Client: A phenylalanine stands out among the strands at this site on my target, the DUF2195 family protein from Salmonella enterica.

Target sequence: MDNPLAECVDIHPVHRQEMDNLTILKTTVTLKKSTGECGCFSTLINYTSLLAQDVEGYGRGSAYSLQEGNISLAKMQGRYPFSFVLSVDNQSVRDQKLALMIRCTPPL

Starting binder, a 77-residue minibinder: SIIEQIAISFARDRDGKIRSMVLQVFLPDEDEPDFIFIWPDSKGRLRLKFQTAGSPEEEREEILRLAERIARRIFGQ

This is the structural model for those sequences.
């Protein structure tokens, strides 16, 4: 997991599982500080899932994400269980290492 | 019923167009969220499917109606 917001948001992976066509990562999320203290514009964070082999190429436009999402932390208290959808095509990723990249949601 | 939180995620094609989305719906007093998978079929009609059902069956209709409204906005319908 690549989480530059770890000072504010702790994301603890529990396990990866398949659910019909989905691959999800079950986690526990803890909000340690407001996202504003990590430079975010709101309580939204964004995630991107990738094949682990694609992380280097993603920032240069040579690789594609599997799934992207925005998550509101506004109502999370304590250790909040949350599942990240990593893929909607579990067969294509079943034996692949996956990466989860976290960032502040851009303003708009 | 009262929805506590919704998390939205999606997959894009190479052109950046949204190909599908997933809703994760949290209800109070439910141990597990519901996951709804949403995609346009070959004719552009939105299809919706529960991947898991944490909610009682009577609440699923309301959740699907909300999911359809969200999906129509995201897919431009």
């Amino acid at each position: 997991m690549d989480n530059p917001l770890a000072e504010c948001v702790d994301i603890h992976p529990v396990h990866r599982q398949e659910m019909d066509n989905l691959t999800i990562l079950k986690t526990t999320v803890t909000l340690k500080k407001s996202t504003g203290e990590c430079g975010c514009f709101s309580t939204l964070i964004n995630y991107t899932s990738l094949l682990a082999q694609d992380v280097e190429g993603y920032g240069r436009g040579s690789a594609y994400s599997l799934q992207e999402g925005n998550i509101s932390l506004a109502k999370m208290q304590g250790r909040y269980p949350f599942s990240f959808v990593l893929s909607v095509d579990n067969q294509s990723v079943r034996d692949q290492k996956l990466a989860l990249m976290i960032r502040c949601t851009p303003p708009l | 019923s009262i929805i506590e939180q919704i998390a939205i995620s999606f997959a894009r094609d190479r052109d950046g167009k949204i190909r599908s989305m997933v809703l994760q719906v949290f209800l109070p007093d439910e141990d597990e969220p519901d996951f709804i998978f949403i995609w346009p079929d070959s004719k552009g009609r939105l299809r919706l499917k529960f991947q898991t059902a944490g909610s009682p069956e009577e609440e699923r209709e309301e959740i699907l109606r909300l999911a359809e409204r969200i999906a129509r906005r995201i897919f431009g319908q």

Consultant: That is target Phe82, which binder Ala7, Gln24 and Phe26 all lie against. Nearby, the binder's first strand pairs with the target backbone at Glu68 and Asn70. Every structure and outcome I describe is a model's prediction, plausible but untested by experiment.

Client: The first trial is p.Ser9Leu + p.Gln24Asn + p.Gln51Gly. Ser9 touches target Tyr47 and hydrogen-bonds to Gln67, Gln24 bonds to the target's Ser83 backbone, and Gln51 contacts target Asp20, Asn21 and Leu22. Any binding benefit?

Consultant: None. It's a large predicted liability, and no reliable complex emerges. Leucine may crowd Ser9's spot, but any of the three mutations could be responsible.

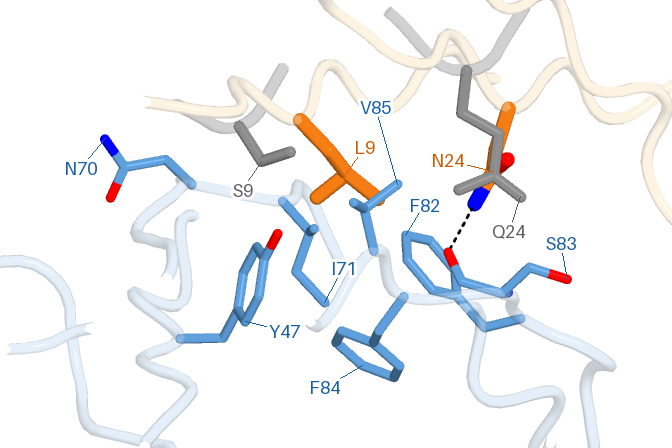
p.Ser9Leu and p.Gln24Asn near target Tyr47, Phe82 and Ser83, with old side chains gray, new ones orange and target residues blue. Only one of the repeated predictions is pictured each time, with dashes for its possible hydrogen bonds; a bond that most other predictions lack is treated as absent in the text.

Client: Does p.Ile8Ala + p.Gln51Val hurt binding? Ile8 pairs backbones with target Asn70, and Gln51 hydrogen-bonds to target Asn21.

Consultant: No, it is predicted to help, and this becomes the working design. Ala8 only grazes target Gly69 and Asn70, while Val51 settles against target Met19 and Leu22. A compact hydrophobic residue probably suits that greasy pair, though its contribution isn't isolated.

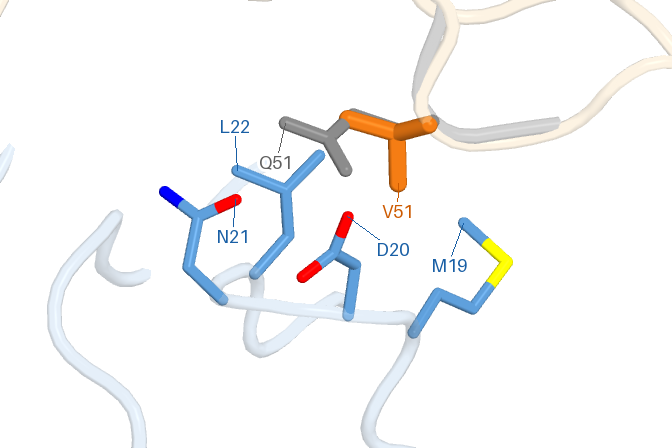
p.Gln51Val beside target Met19, Asp20, Asn21 and Leu22.

Client: In the working design, Glu4 has a backbone hydrogen bond with target Lys75, and Gln24 rests on target Phe82 and Ser83. How does p.Glu4His + p.Gln24Lys affect the favourability of binding?

Consultant: It goes down in the model. His4 makes no lasting contact, and Lys24 merely brushes its neighbours, losing the bond to target Ser83. Binder Gln5 and Ala7 lose their contacts too, suggesting that this end of the interface loosens.

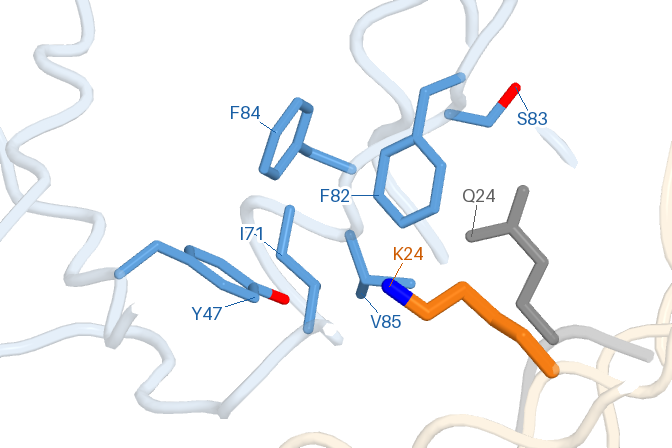
p.Gln24Lys among target Tyr47, Ile71, Phe82, Ser83 and Val85.

Client: Estimate the effect of p.Ala7Ser + p.Ser9Ala + p.Lys49Arg. Ala7 touches target Phe82, Ser9 bonds to target Tyr47 and Gln67, and Lys49 forms a salt bridge with target Asp20.

Consultant: It likely maintains binding, so the working design stays. Ala9 trades its hydrogen bonds for contact with target Val85. Ser7 adds a bond to the target's Asn70 backbone, and Arg49 keeps the bridge while bonding to target Asn21. Gains and losses may cancel.

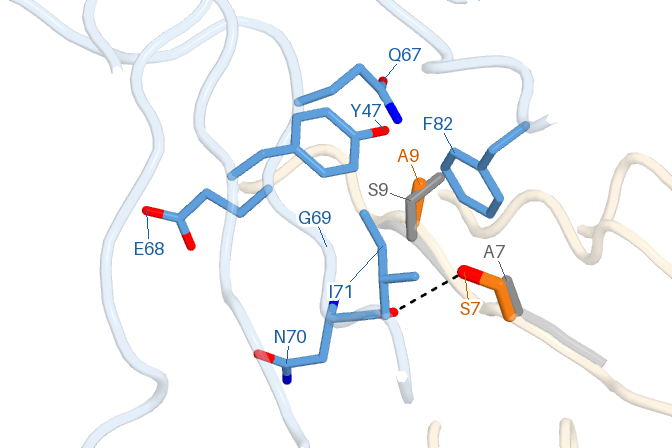
p.Ser9Ala and p.Ala7Ser near target Tyr47, Gln67, Asn70 and Phe82.

Client: Briefly, what should I expect from p.Phe10Tyr + p.Gln24Pro? Phe10 pairs backbones with target Glu68, and Gln24 bonds to target Ser83.

Consultant: It is expected to diminish binding. Tyr10 preserves the pairing, but Pro24 loses touch with the target, and binder Gln5 and Ala7 again let go. Proline is the likelier cause, since it lacks glutamine's amide and fits strands poorly.

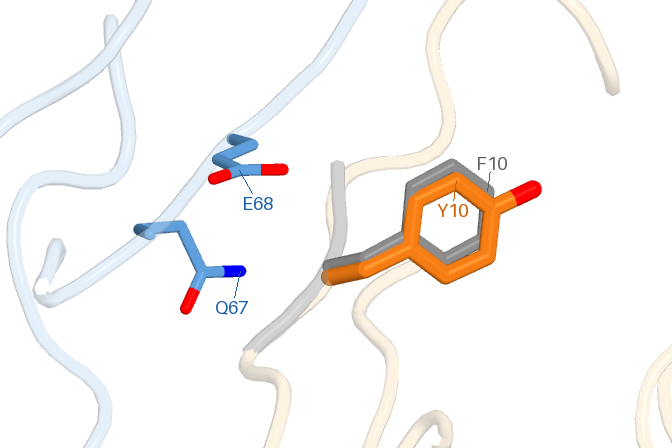
p.Phe10Tyr beside target Gln67 and Glu68.

Client: Is p.Glu4Phe + p.Ser9Phe + p.Val22Ile predicted to bind more strongly? Glu4 meets target Lys75, Ser9 meets target Tyr47 and Gln67, and Val22 sits on target Leu22 and Val85.

Consultant: No, it appears to bind far more weakly, with no dependable pose. Extra bulk at positions 9 and 22 may hold the sheets apart.

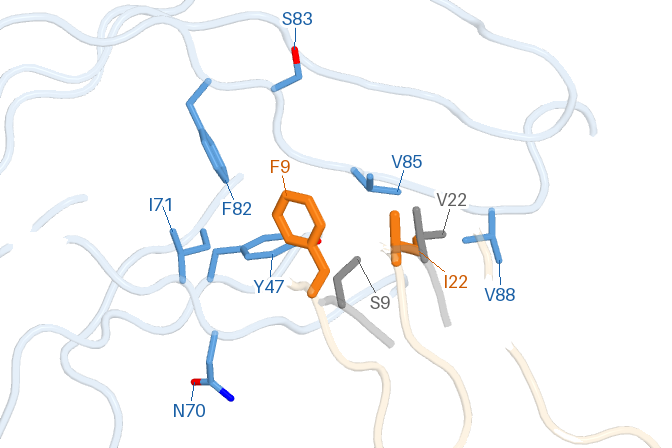
p.Ser9Phe and p.Val22Ile near target Tyr47, Ile71 and Val85.

Client: Any benefit from p.Gln5Glu + p.Ala7Met + p.Thr52Ala? Gln5 hydrogen-bonds to target Tyr80 and the Ser72 backbone, Ala7 touches target Phe82, and Thr52 touches target Met19.

Consultant: Yes, a predicted benefit, and all three join the working design. Met7 spreads across target Ile71, Ser72 and Phe82, Ala52 stays on Met19, and Glu5 gives up both bonds. Binder Glu32 also loses its salt bridge to target Lys26. Methionine's broader hydrophobic contact plausibly outweighs the losses, though the three aren't separated.

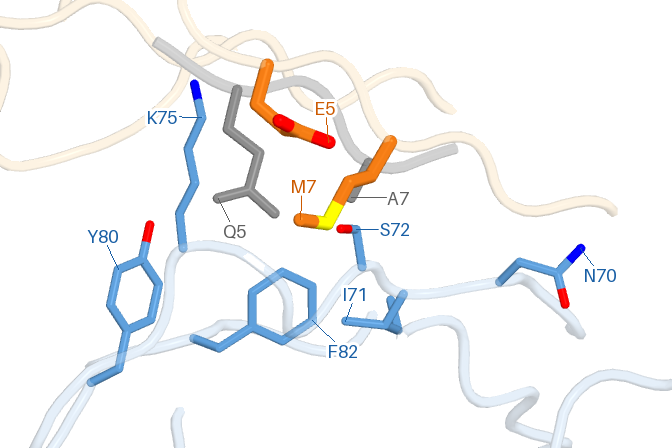
p.Ala7Met and p.Gln5Glu near target Ile71, Ser72, Lys75, Tyr80 and Phe82.

Client: Does p.Glu4Asp + p.Arg60Gln hurt binding? Glu4 has its backbone bond with target Lys75, while Arg60, on a helix, has no regular target partner.

Consultant: No, predicted binding is essentially unchanged, and neither is kept. Asp4 retains the bond and adds a salt bridge to that lysine, while Gln60 stays clear. A bridge at the interface's edge may be worth little in water.

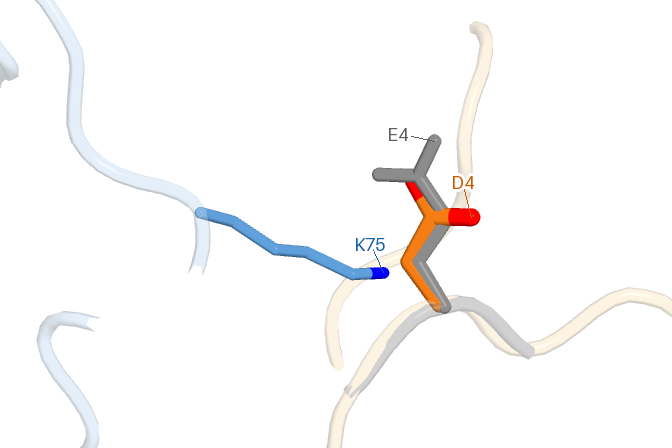
p.Glu4Asp beside target Lys75.

Client: How does p.Glu4Asp + p.Gln24His + p.Val25Ile affect the favourability of binding? Glu4 meets target Lys75, Gln24 meets target Phe82 and Ser83, and Val25 has no persistent target contact.

Consultant: It is computed to go down. Asp4 holds only the salt bridge, and Ile25 stays off the target. His24 leaves target Phe82 and Ser83 for Val85. Since Asp4 is tolerated in the previous trial, I suspect histidine most.

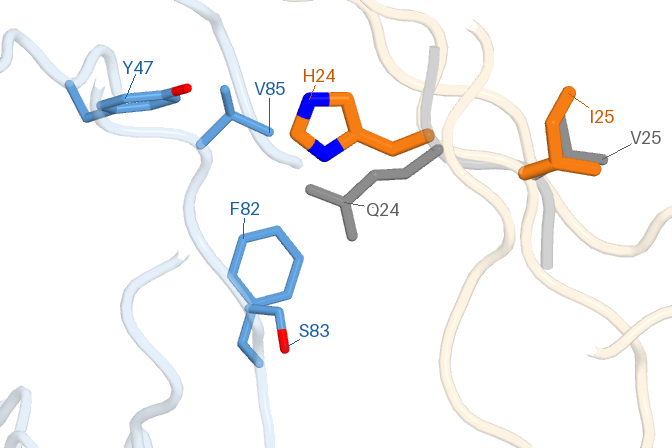
p.Gln24His and p.Val25Ile near target Tyr47, Phe82, Ser83 and Val85.

Client: What is your estimate for p.Phe10Tyr + p.Phe37Gln? Phe10 pairs with target Glu68, and Phe37 lies on target Asn21 and Val88.

Consultant: It likely impairs binding. Tyr10 again keeps its pairing. Gln37 hydrogen-bonds to target Asn21 but abandons Val88, and a polar amide is probably a poor substitute for hydrophobic cover there.

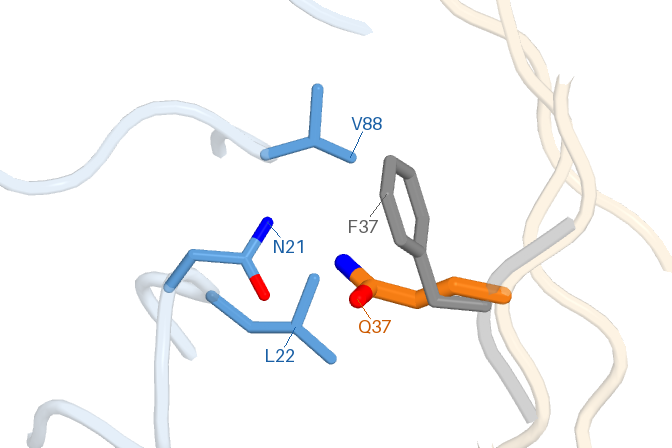
p.Phe37Gln beside target Asn21, Leu22 and Val88.

Client: What is the expected effect of p.Ser20Met + p.Val51Met? Ser20 just grazes target Val88, and Val51 touches target Met19, Asp20 and Leu22.

Consultant: It is expected to diminish binding greatly. Met20 does reach target Val88, but Met51 loses target Leu22, and binder Ala52 comes off Met19. The longer side chains may disturb a close fit in this corner.

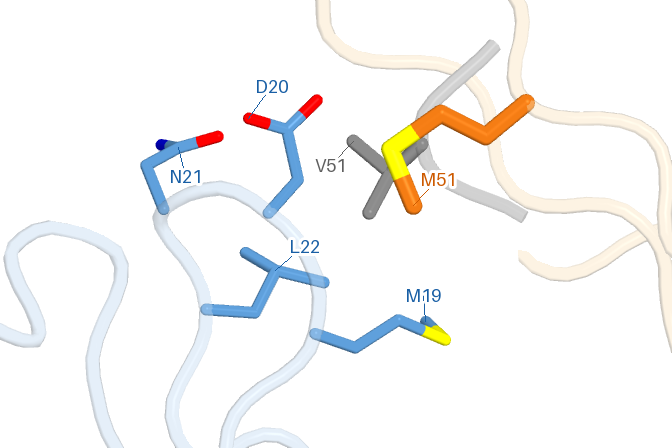
p.Val51Met beside target Met19, Asp20, Asn21 and Leu22.

Client: Is p.Phe10Tyr + p.Arg12Tyr predicted to bind more strongly? Both old residues engage target Glu68, Phe10 through its backbone and Arg12 through a salt bridge.

Consultant: No, it appears comparable, so the working design stands. Tyr10 keeps the pairing, and Tyr12 leans on Glu68, perhaps offsetting the lost bridge. This also suggests that Tyr10 is not behind the earlier declines.

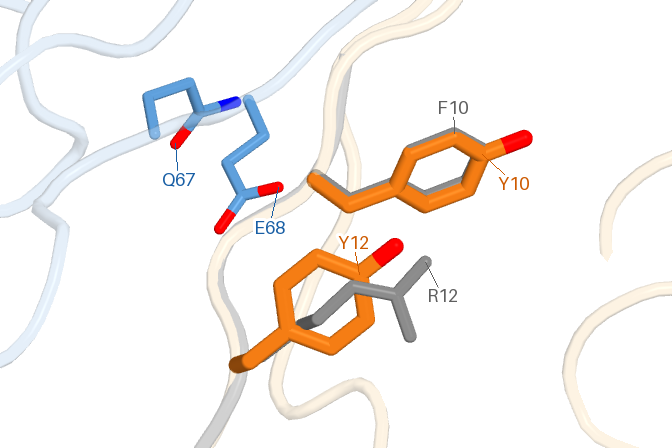
p.Phe10Tyr and p.Arg12Tyr beside target Gln67 and Glu68.

Client: Any benefit from p.Gln24Arg + p.Phe37Leu? Gln24 engages target Phe82 and Ser83, and Phe37 covers target Asn21 and Val88.

Consultant: None. The model makes it a severe liability. Arg24 keeps both of glutamine's contacts, Leu37 keeps only target Val88, and binder Ser9 loses some hold on target Gln67. These contacts don't fully explain so large a drop.

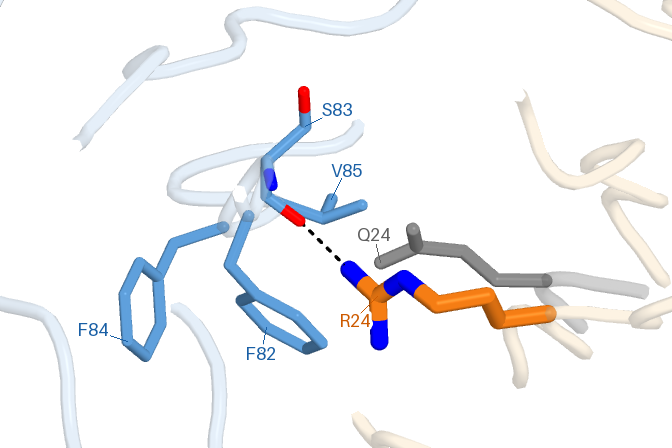
p.Gln24Arg beside target Phe82, Ser83, Phe84 and Val85.

Client: Does p.Glu32Leu + p.Phe37Leu hurt binding? Glu32, in a loop, only skims target Lys26, and Phe37 lies on target Asn21 and Val88.

Consultant: No, computed binding hardly changes, and neither is adopted. Leu32 makes no stable contact, while Leu37 covers both of phenylalanine's partners. Leucine seems sufficient there, which points to Arg24 in the previous trial, perhaps through its size or charge.

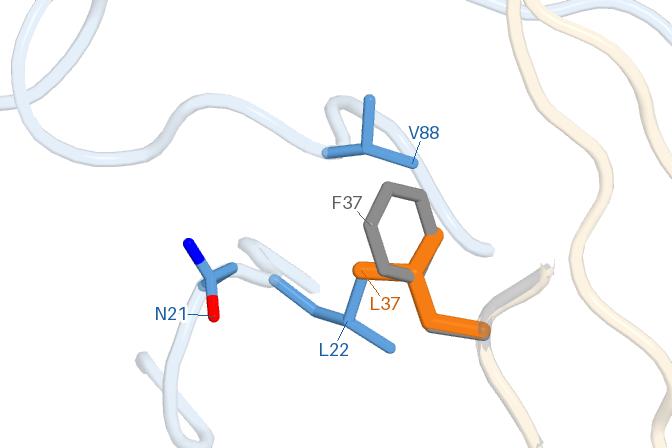
p.Phe37Leu beside target Asn21, Leu22 and Val88.

Client: How is the favourability of binding affected by p.Arg14Phe + p.Val22Leu? Arg14 rests on target Tyr64, and Val22 on target Leu22 and Val85.

Consultant: It goes down sharply in the prediction, which finds no convincing arrangement. Leucine may fit valine's space badly, though losing the arginine could matter too.

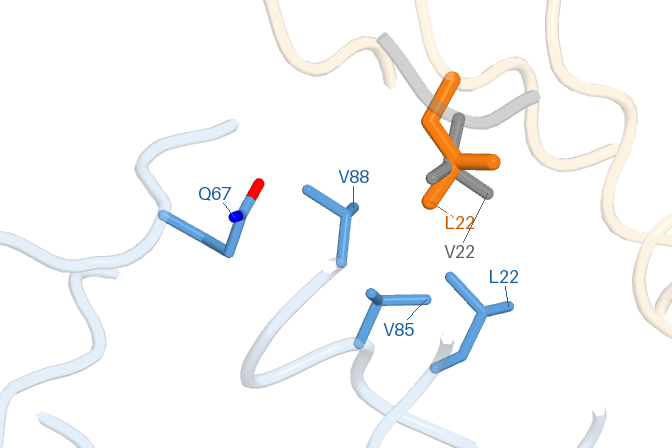
p.Val22Leu among target Leu22, Gln67, Val85 and Val88.

Client: Estimate the effect of p.Ser9Lys + p.Phe26Tyr. Ser9 touches target Tyr47 and hydrogen-bonds to Gln67, and Phe26 lies on target Phe82.

Consultant: It likely impairs binding. Tyr26 stays on Phe82, while Lys9 lies against target Tyr47 and Val85 without bonding to Gln67. Alanine is tolerated without such bonds, so lysine's length or charge is the likelier trouble.

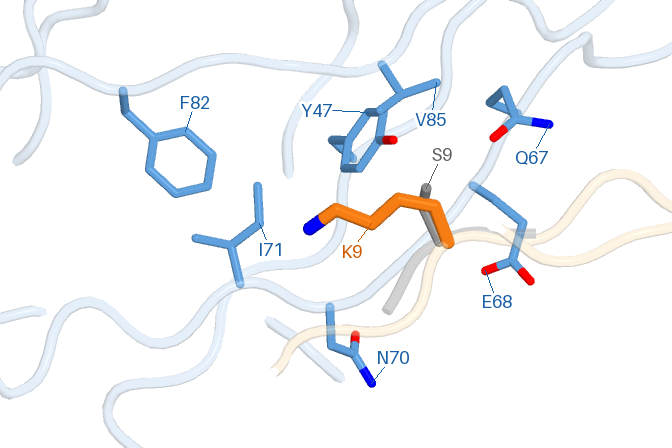
p.Ser9Lys among target Tyr47, Gln67, Ile71 and Val85.

Client: In short, what is expected of p.Ser9Asp + p.Val22Ala + p.Lys49His? Ser9 bonds to target Gln67, Val22 sits on target Leu22 and Val85, and Lys49 bridges to target Asp20.

Consultant: It is expected to diminish binding drastically, leaving no trustworthy pose. Aspartate may bury a charge, alanine may leave a gap, and histidine probably forfeits the salt bridge.

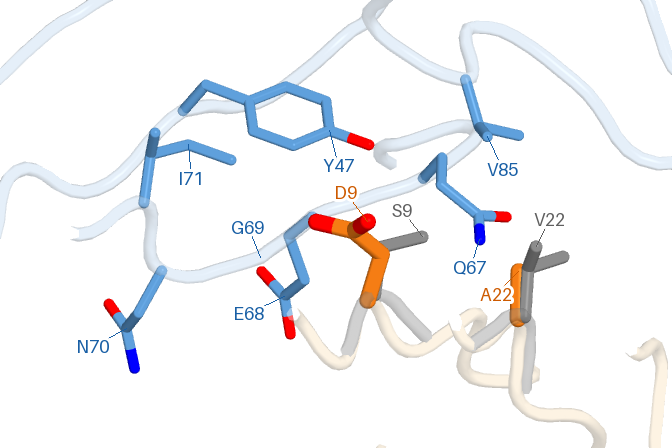
p.Ser9Asp and p.Val22Ala, laid onto the earlier design's pose, near target Tyr47, Gln67 and Val85.

Client: Which design comes out best overall?

Consultant: The working design carrying p.Gln5Glu + p.Ala7Met + p.Ile8Ala + p.Gln51Val + p.Thr52Ala. It is predicted to bind better than the start, with a confidently modelled interface.

Final sequence: SIIEEIMASFARDRDGKIRSMVLQVFLPDEDEPDFIFIWPDSKGRLRLKFVAAGSPEEEREEILRLAERIARRIFGQ

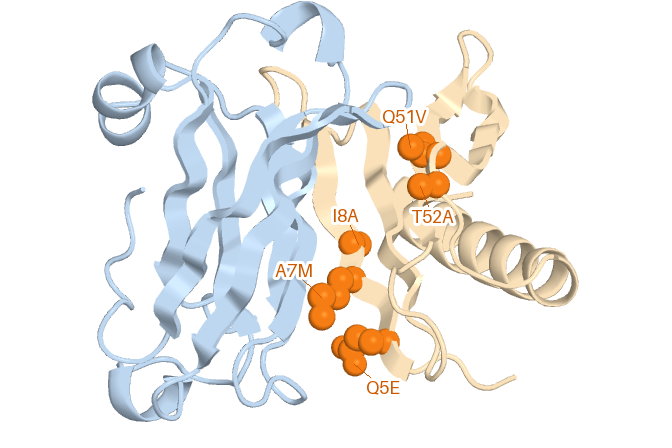
The final complex, with the target pale blue, the binder pale orange and side chains that differ from the start as orange spheres.

Client: So what does this target want from a binder?

Consultant: The predictions favor a strand paired with the target backbone at Glu68, with well-fitted hydrophobic contacts across the neighbouring sheet. Binder Met7 and Phe26 cover target Phe82, while binder Val22, Phe35 and Val51 share the patch of target Met19, Leu22 and Val85. Position 37 does well with phenylalanine or leucine over target Val88, and position 49 with lysine or arginine facing target Asp20.

They also favor a small, uncharged serine or alanine at position 9 and glutamine at 24, bonded to the target's Ser83 backbone. Every variant replacing Gln24 or Val22 fares worse, although each carries other mutations too. Positions 10, 12 and 32 look more forgiving, and an added salt bridge to target Lys75 brings no evident gain. The changes to avoid, on these predictions, are bulk or charge at 9, resizing Val22, replacing Gln24, a polar residue at 37, and methionines at 20 and 51 together.